The starting design is a helical minibinder of 89 residues with no dependable resting place on its target, bacterial holo-[acyl-carrier-protein] synthase. All the structures and binding outcomes here are computed predictions, and none comes from an experiment.

Target sequence: MIHGIGTDIVQIERVQRSLDRHGARFAARILAASERDGFAASRDPARFLAKRFAAKEAFGKALGTGVAIPATLHAVAVDHDERGKPLYCYGTALAGFLAERGLSAHLSLTDEVDYVVAFALIEKR

Starting binder: SLFEKFLEALAGDVKSFVEFLNYLKENLSKKKAEMIASMLADYLQGMGVDATPEDIKNFKDEEKMKEFFEKLKEGDMDELKKGFESLFQ

Predicted complex (target, then binder):
């Protein structure tokens, strides 16, 4: 059963301007701990951040709460499988919240020169 | 309710807050205590505080406990209430 869907579009230039203005503090507000090494190694930090932010906004929309406790920017993370497919990972509180409700989430990310689009689908078993 | 105990702890002092954390450790399952510690750490991180779930679970670093206590008192109680309620039914 589909619990919800969410999509989000992020302009990379807006993220770049925020990163230029606020530096490491801006990135720290978006990134989960598990994402920080990937950010530090990224050749395109604004695009990296835009992808993470879009995915987390889409997750909050699909869940129905928006980005709010328990699905905060730090509780939702993006990782990749061995083939490079993006997937959601969670802090302990959010993982427990989802498990108790039988919820599982799926992520699709795409980008162009100027924009990132994220799509999240949450199903209930 | 657990949120009411949390509010009572915040209305006291740092010792009251540490007693609340010890109450969680002694009276909840390991999983539920970890979920609450994770939720509070995530919330504090959103306020710019260097907090981990382990800091909250152990509550031994007195300076960190004072910082967490003071910052949580400045928090949005409606949002925190929803957080506690979402982890318990």
């Amino acid at each position: 059963m589909i619990h919800g869907i969410g999509t989000d579009i992020v302009q990379i230039e807006r993220v770049q301007r925020s990163l230029d203005r606020h530096g490491a503090r801006f990135a720290a507000r978006i990134l989960a701990a598990s994402e920080r090494d990937g950010f530090a190694a990224s050749r395109d930090p604004a695009r990296f951040l835009a992808k993470r932010f879009a995915a987390k906004e889409a997750f909050g929309k699909a869940l129905g709460t928006g980005v709010a406790i328990p699905a905060t920017l730090h509780a939702v993370a993006v990782d990749h499988d061995e083939r490079g497919k993006p997937l959601y990972c969670y802090g302990t509180a959010l993982a427990g919240f989802l498990a108790e409700r039988g919820l599982s989430a799926h992520l699709s990310l795409t980008d162009e020169v100027d924009y990132v689009v994220a799509f999240a689908l949450i199903e209930k078993r | 309710s657990l949120f009411e105990k949390f509010l009572e702890a915040l209305a006291g002092d740092v010792k009251s807050f540490v007693e609340f954390l010890n109450y969680l450790k002694e009276n909840l399952s390991k999983k539920k205590a970890e979920m609450i510690a994770s939720m509070l750490a995530d919330y504090l991180q959103g306020m710019g505080v260097d907090a981990t779930p382990e800091d909250i679970k152990n509550f031994k670093d007195e300076e960190k406990m004072k910082e967490f206590f003071e910052k949580l008192k400045e928090g949005d109680m409606d949002e925190l209430k929803k957080g506690f309620e979402s982890l318990f039914q």

Each trial mutates the reference, meaning the best binder so far, and is compared with it.

## Trial 1: Q45H

Problem: What happens when Q45H puts an imidazole ring in place of an amide on binder helix 3?

Solution: The variant scores below the reference. Neither has a reliable pose, so contacts cannot say why.

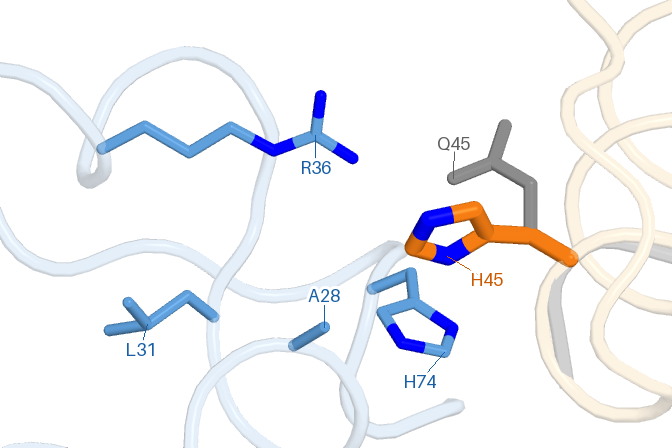
Q45H near target Ala28, Leu31, Arg36 and His74, with the old side chain gray, the new one orange and target residues blue. These views use one predicted model apiece and draw its polar contacts as dashes; the text counts only contacts that most of the models share.

## Trial 2: Q45D/E79T

Problem: How does Q45D/E79T fare, adding a negative charge to helix 3 and removing one from helix 6?

Solution: The pair is predicted to be damaging. The binder's placement stays uncertain, and the two effects cannot be separated.

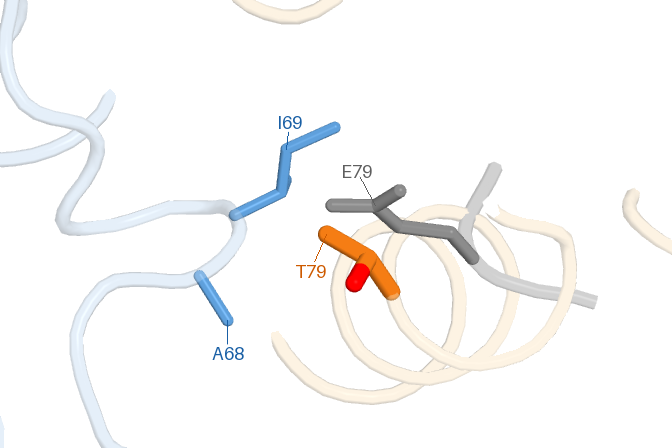
E79T beside target Ala68 and Ile69.

## Trial 3: M35E/V49I

Problem: M35E/V49I makes a hydrophobic helix 3 position acidic and enlarges a loop residue. What follows?

Solution: The design scores below the reference, with no trustworthy interface to implicate either mutation.

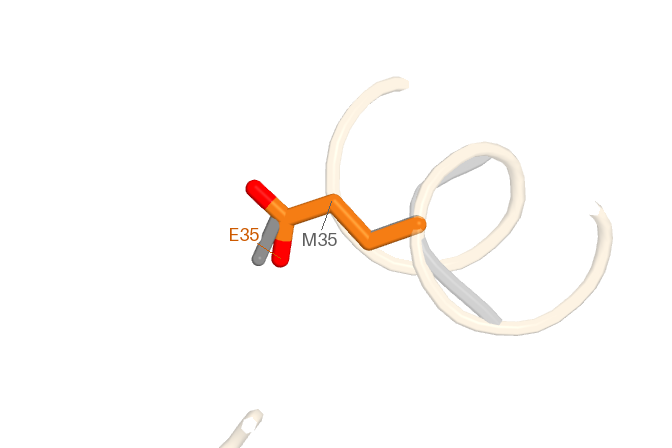
M35E, with the old binder laid onto the new pose and no target residue close enough to draw.

## Trial 4: M35I

Problem: What if M35I keeps that position hydrophobic but branches the side chain?

Solution: Isoleucine is predicted to be damaging. Hydrophobicity alone seems insufficient here, though the pose is too uncertain to say more.

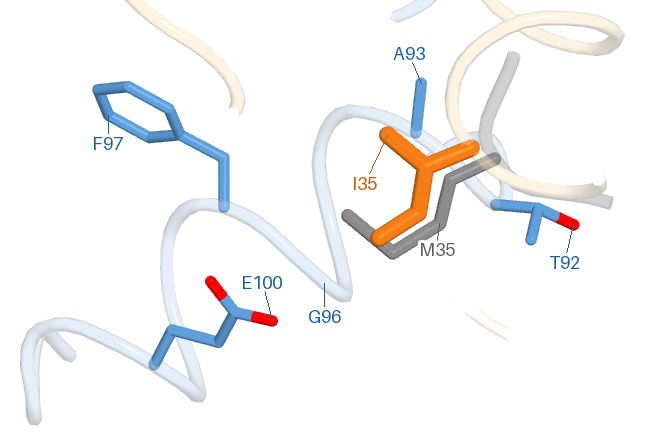
M35I with target Thr92, Ala93, Gly96, Phe97 and Glu100.

## Trial 5: E34L

Problem: Does it matter if E34L trades an acid on helix 3 for leucine?

Solution: The mutation is predicted to be tolerated, scoring about level with the reference. The binder remains unsettled, and leucine is not carried forward.

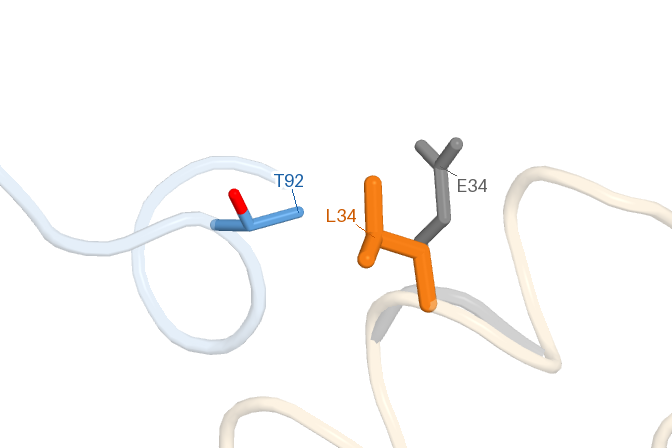
E34L near target Thr92.

## Trial 6: S38T

Problem: S38T keeps a helix 3 hydroxyl and adds a methyl group beside it. How does it compare?

Solution: It scores below the reference. Threonine's branching can be awkward in a helix, but no dependable contacts point to a cause.

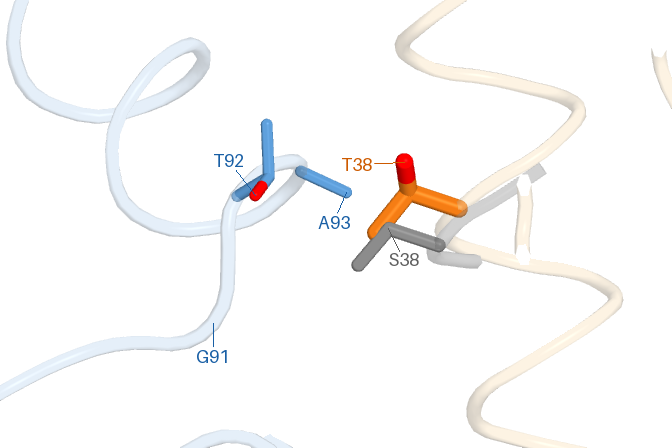
S38T beside target Gly91, Thr92 and Ala93.

## Trial 7: D42W/S86V

Problem: What comes of D42W/S86V, which makes helices 3 and 6 more hydrophobic?

Solution: Together, the mutations are predicted to be damaging. The extra nonpolar surface brings no definite pose, and neither can be blamed alone.

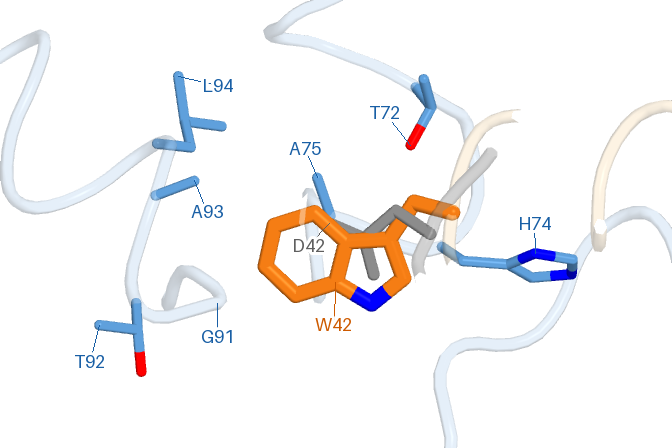
D42W with target Thr72, His74, Ala75 and Gly91 through Leu94.

## Trial 8: G46T/G83I

Problem: How does the binder respond when G46T/G83I replaces glycines in helices 3 and 6 with branched residues?

Solution: It scores below the reference. Added bulk may be the trouble, but the uncertain placement leaves that open.

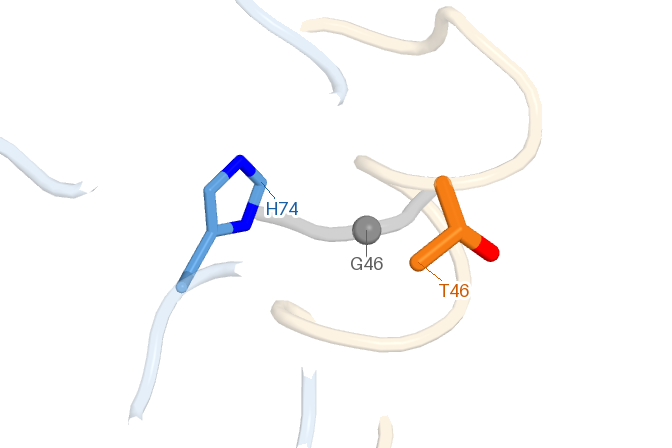
G46T near target His74.

## Trial 9: M35H/E79A

Problem: M35H/E79A puts a polar ring on helix 3 and trims an acid from helix 6. Where does that land?

Solution: The combination scores below the reference, again without a reliable interface to explain it.

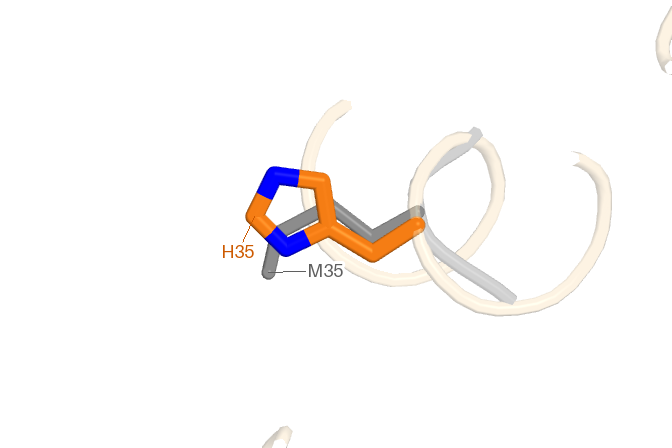
M35H, with the old binder overlaid on the new pose and no target residue within drawing range.

## Trial 10: D42E

Problem: What does D42E do by lengthening an acidic side chain on helix 3 by one carbon?

Solution: It is predicted to be advantageous and becomes part of the reference. The Asp42 binder has no settled position, whereas this one docks with Glu42 against target His74 and Ala75. Since the charge is unchanged, reach is the likely explanation: glutamate can lie along a surface that aspartate may fall short of.

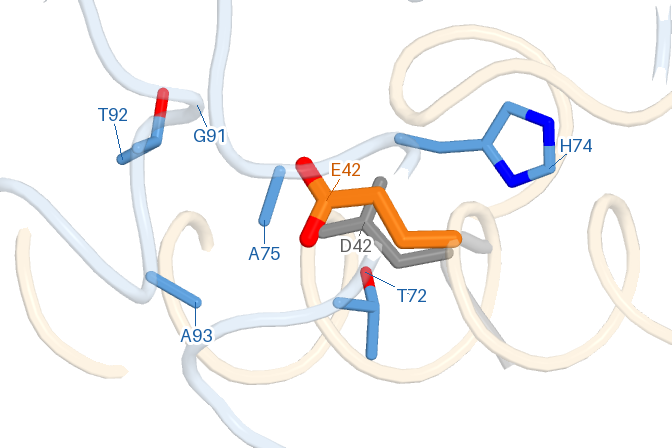
D42E with target Thr72, His74, Ala75 and Gly91 through Ala93.

## Trial 11: K82L

Problem: With Glu42 in place, what is the effect of K82L, which swaps a positive charge on helix 6 for a hydrophobic group?

Solution: The variant scores far below the reference. Binder Lys82 has no consistent contact with the target, yet with leucine the whole pose becomes uncertain. Direct contacts do not explain this; perhaps lysine helps the binder's helices keep their arrangement.

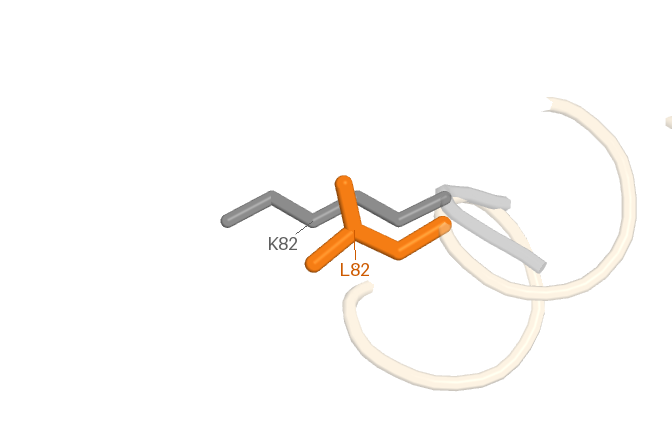
K82L laid onto the earlier design's pose, with no target residue near enough to draw.

## Trial 12: S86R

Problem: One turn along helix 6, S86R exchanges a small hydroxyl side chain for a long, positive one. How does it fare?

Solution: It scores far above the reference and is carried forward. Binder Ser86 rests against target Phe97. Arg86 instead lies against target Thr65 and Pro70 and hydrogen bonds to the backbone of Ile69, while a backbone hydrogen bond to target Arg101 persists.

Next door, binder Leu87 gains contact with target Pro70 and Phe97. Arginine's length and hydrogen-donating tip probably suit this target loop, where backbone groups are available as partners.

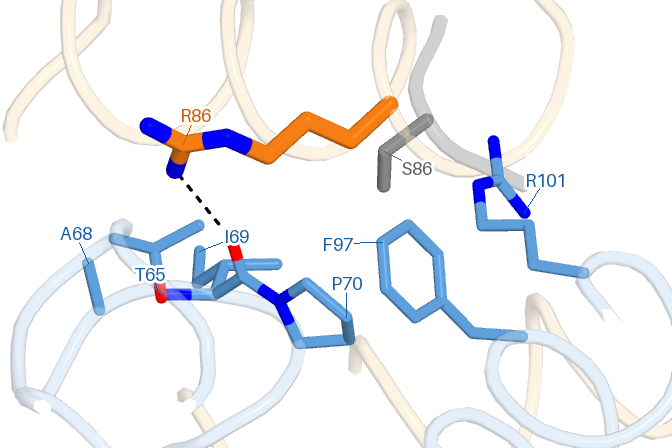
S86R among target Thr65, Ala68, Ile69, Pro70, Phe97 and Arg101.

## Trial 13: P53E

Problem: What happens when P53E replaces a rigid proline in helix 4 with a flexible acid?

Solution: The mutation is predicted to be advantageous and joins the reference. Binder Pro53 makes no lasting target contact, but Glu53 leans on target Thr92 and hydrogen bonds to it. A carboxylate is a natural partner for threonine's hydroxyl, which plausibly explains the gain.

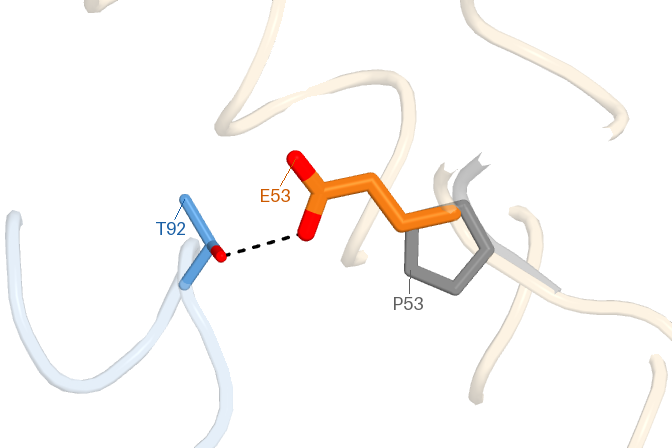
P53E beside target Thr92.

## Trial 14: G83V

Problem: How does G83V compare, placing valine at a glycine position in helix 6?

Solution: It is predicted to be severely damaging. Binder Gly83 only grazes target Ile69, and with valine the binder loses its defined pose. There may be no room for a branched side chain, which would also fit the earlier pair containing G83I.

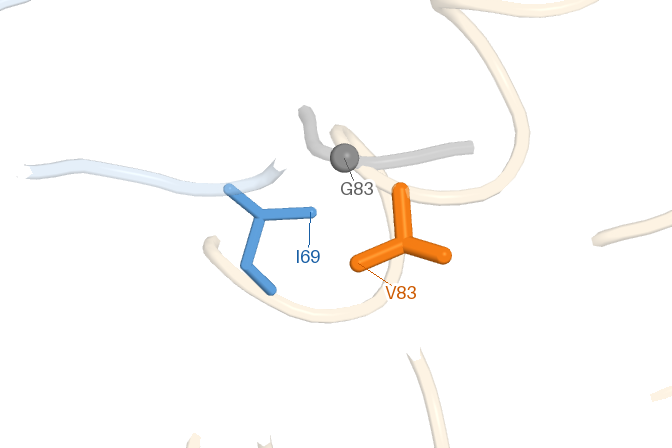
G83V laid onto the earlier design's pose, near target Ile69.

## Trial 15: E53I/R86A

Problem: What if E53I/R86A makes two charged positions, on helices 4 and 6, nonpolar?

Solution: The design scores far below the reference. Binder Ile53 loses the hydrogen bond to target Thr92 and merely brushes it. Ala86 keeps the backbone bond to target Arg101 and touches Phe97, but gives up Thr65, Ile69 and Pro70. Binder Leu87 also parts from target Pro70. Both mutations remove interactions that accompanied earlier gains, though their shares of the loss are unknown.

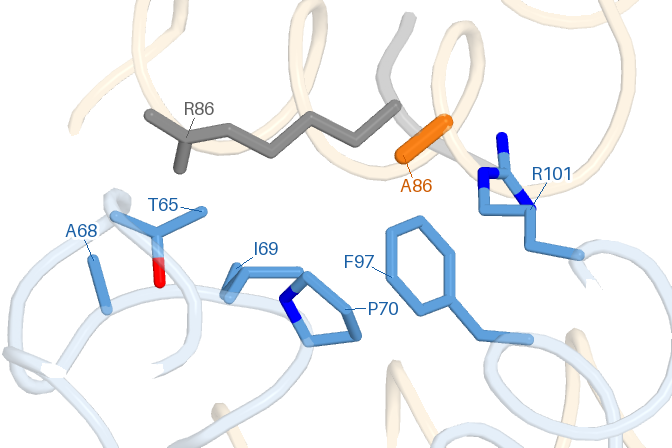
R86A among target Thr65, Ala68, Ile69, Pro70, Phe97 and Arg101.

## Trial 16: L7K/E34D

Problem: L7K/E34D adds a positive charge to helix 1 and shortens an acid on helix 3. What is the result?

Solution: The pair scores above the reference, and both mutations are kept. Binder position 7 has no regular target contact as either leucine or lysine, and position 34 just skims target Thr92 before and after. The contacts do not explain the gain, and neither mutation can take sole credit.

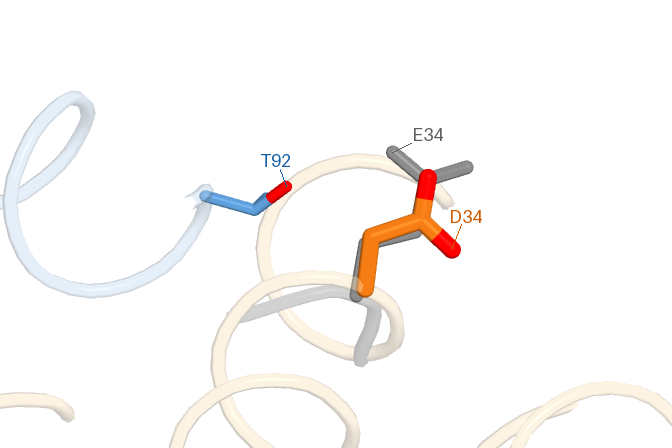
E34D near target Thr92.

## Trial 17: Q45K

Problem: What does Q45K do by turning a neutral amide on helix 3 into a positive amine?

Solution: Lysine is predicted to be damaging. Like binder Gln45, it sits against target His74, and binder Gly46 even gains a backbone hydrogen bond to target Arg29. The contacts show no obvious loss, but positive charge may be unwelcome near the target's arginines.

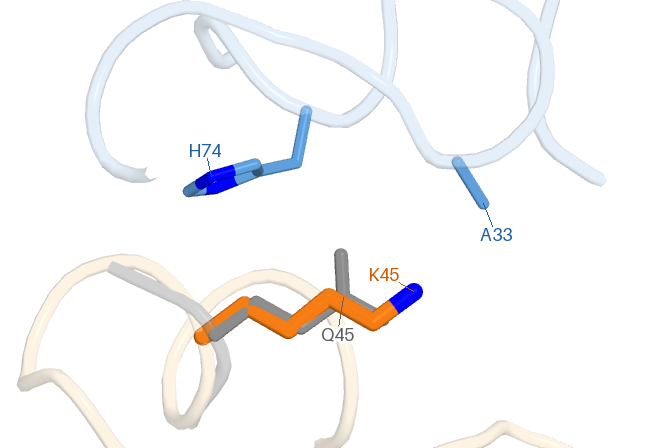
Q45K with target Ala33 and His74.

## Trial 18: Q45R

Problem: How does Q45R fare, with arginine's longer reach and broader tip?

Solution: It also scores below the reference. Binder Arg45 preserves glutamine's contact with target His74 but comes close to target Arg36, suggesting repulsion. Charge may not be the whole story, since histidine and the pair containing aspartate also score below their reference. Glutamine's size and neutrality may both matter.

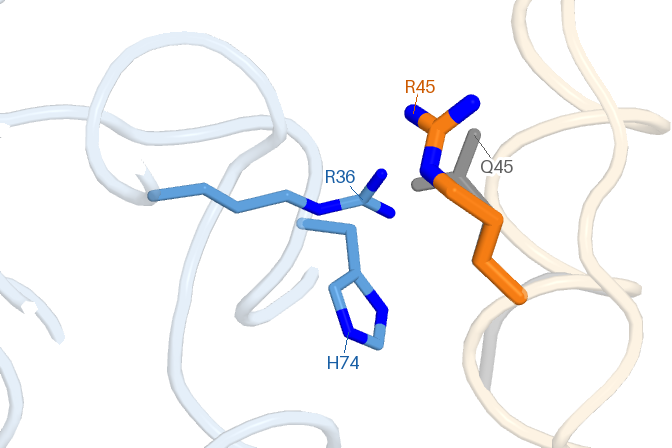
Q45R with target Arg36 and His74.

## Trial 19: M35I

Problem: What does M35I do on helix 3 now that the reference has a defined pose?

Solution: Once more, it is predicted to be damaging. Binder Met35 stretches across target Thr92, Ala93 and Gly96, while isoleucine reaches only Ala93. The salt bridge from binder Lys32 to target Glu100 disappears too. A long, flexible, nonpolar chain seems to suit these small target residues, consistent with the earlier pairs carrying glutamate or histidine here.

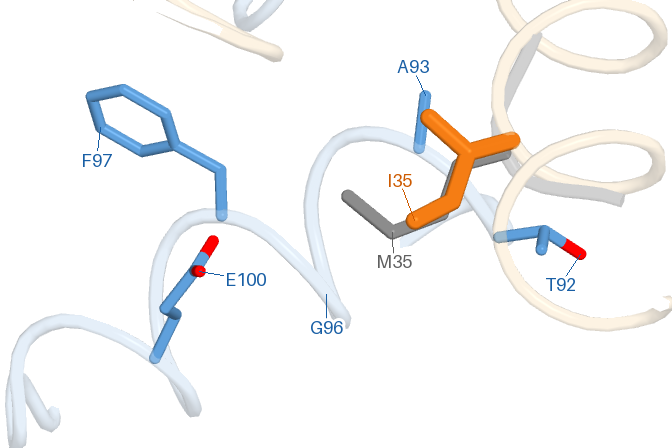
M35I beside target Thr92, Ala93, Gly96, Phe97 and Glu100.

## The resulting design

The best design carries L7K/E34D/D42E/P53E/S86R. It scores far above the start and has a confidently predicted interface.

Its sequence: SLFEKFKEALAGDVKSFVEFLNYLKENLSKKKADMIASMLAEYLQGMGVDATEEDIKNFKDEEKMKEFFEKLKEGDMDELKKGFERLFQ

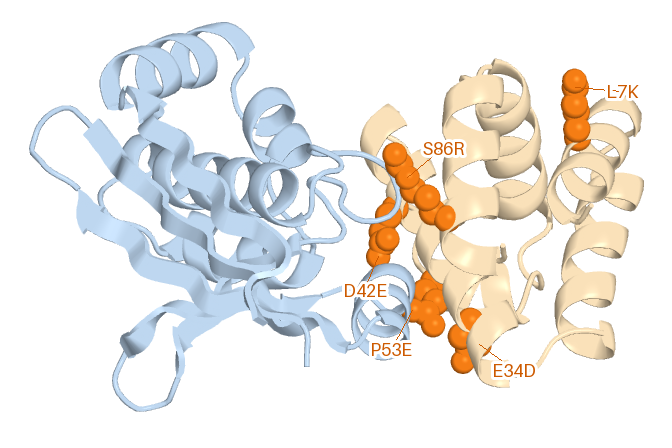
The whole final complex, with the target pale blue, the binder pale orange and side chains that differ from the start as orange spheres.

## What this target wants

The predictions favor an interface carried by binder helices 3 and 6. On helix 3, they favor flexible, hydrophobic Met35 across target Thr92, Ala93 and Gly96, and small Ser38 hydrogen bonding to the backbone of target Thr92 and Ala93. Target His74 is best met by the longer acid Glu42 and neutral Gln45. From helix 4, Glu53 supplies a hydrogen bond acceptor for target Thr92.

On helix 6, the predictions favor a long hydrogen bond donor, Arg86, reaching the backbone of target Ile69, with glycine kept at binder position 83. Other modelled contacts are not tested individually: binder Leu87 covers target Pro70, Ala93 and Phe97, binder Met39, Tyr43 and Glu79 surround target Ile69, and binder Lys31 and Lys32 form salt bridges with target Glu100.

The predictions disfavor branched replacements at binder positions 35, 38 and 83, positive charge at 45, leucine at 82, and stripping the polar side chains from 53 and 86 together.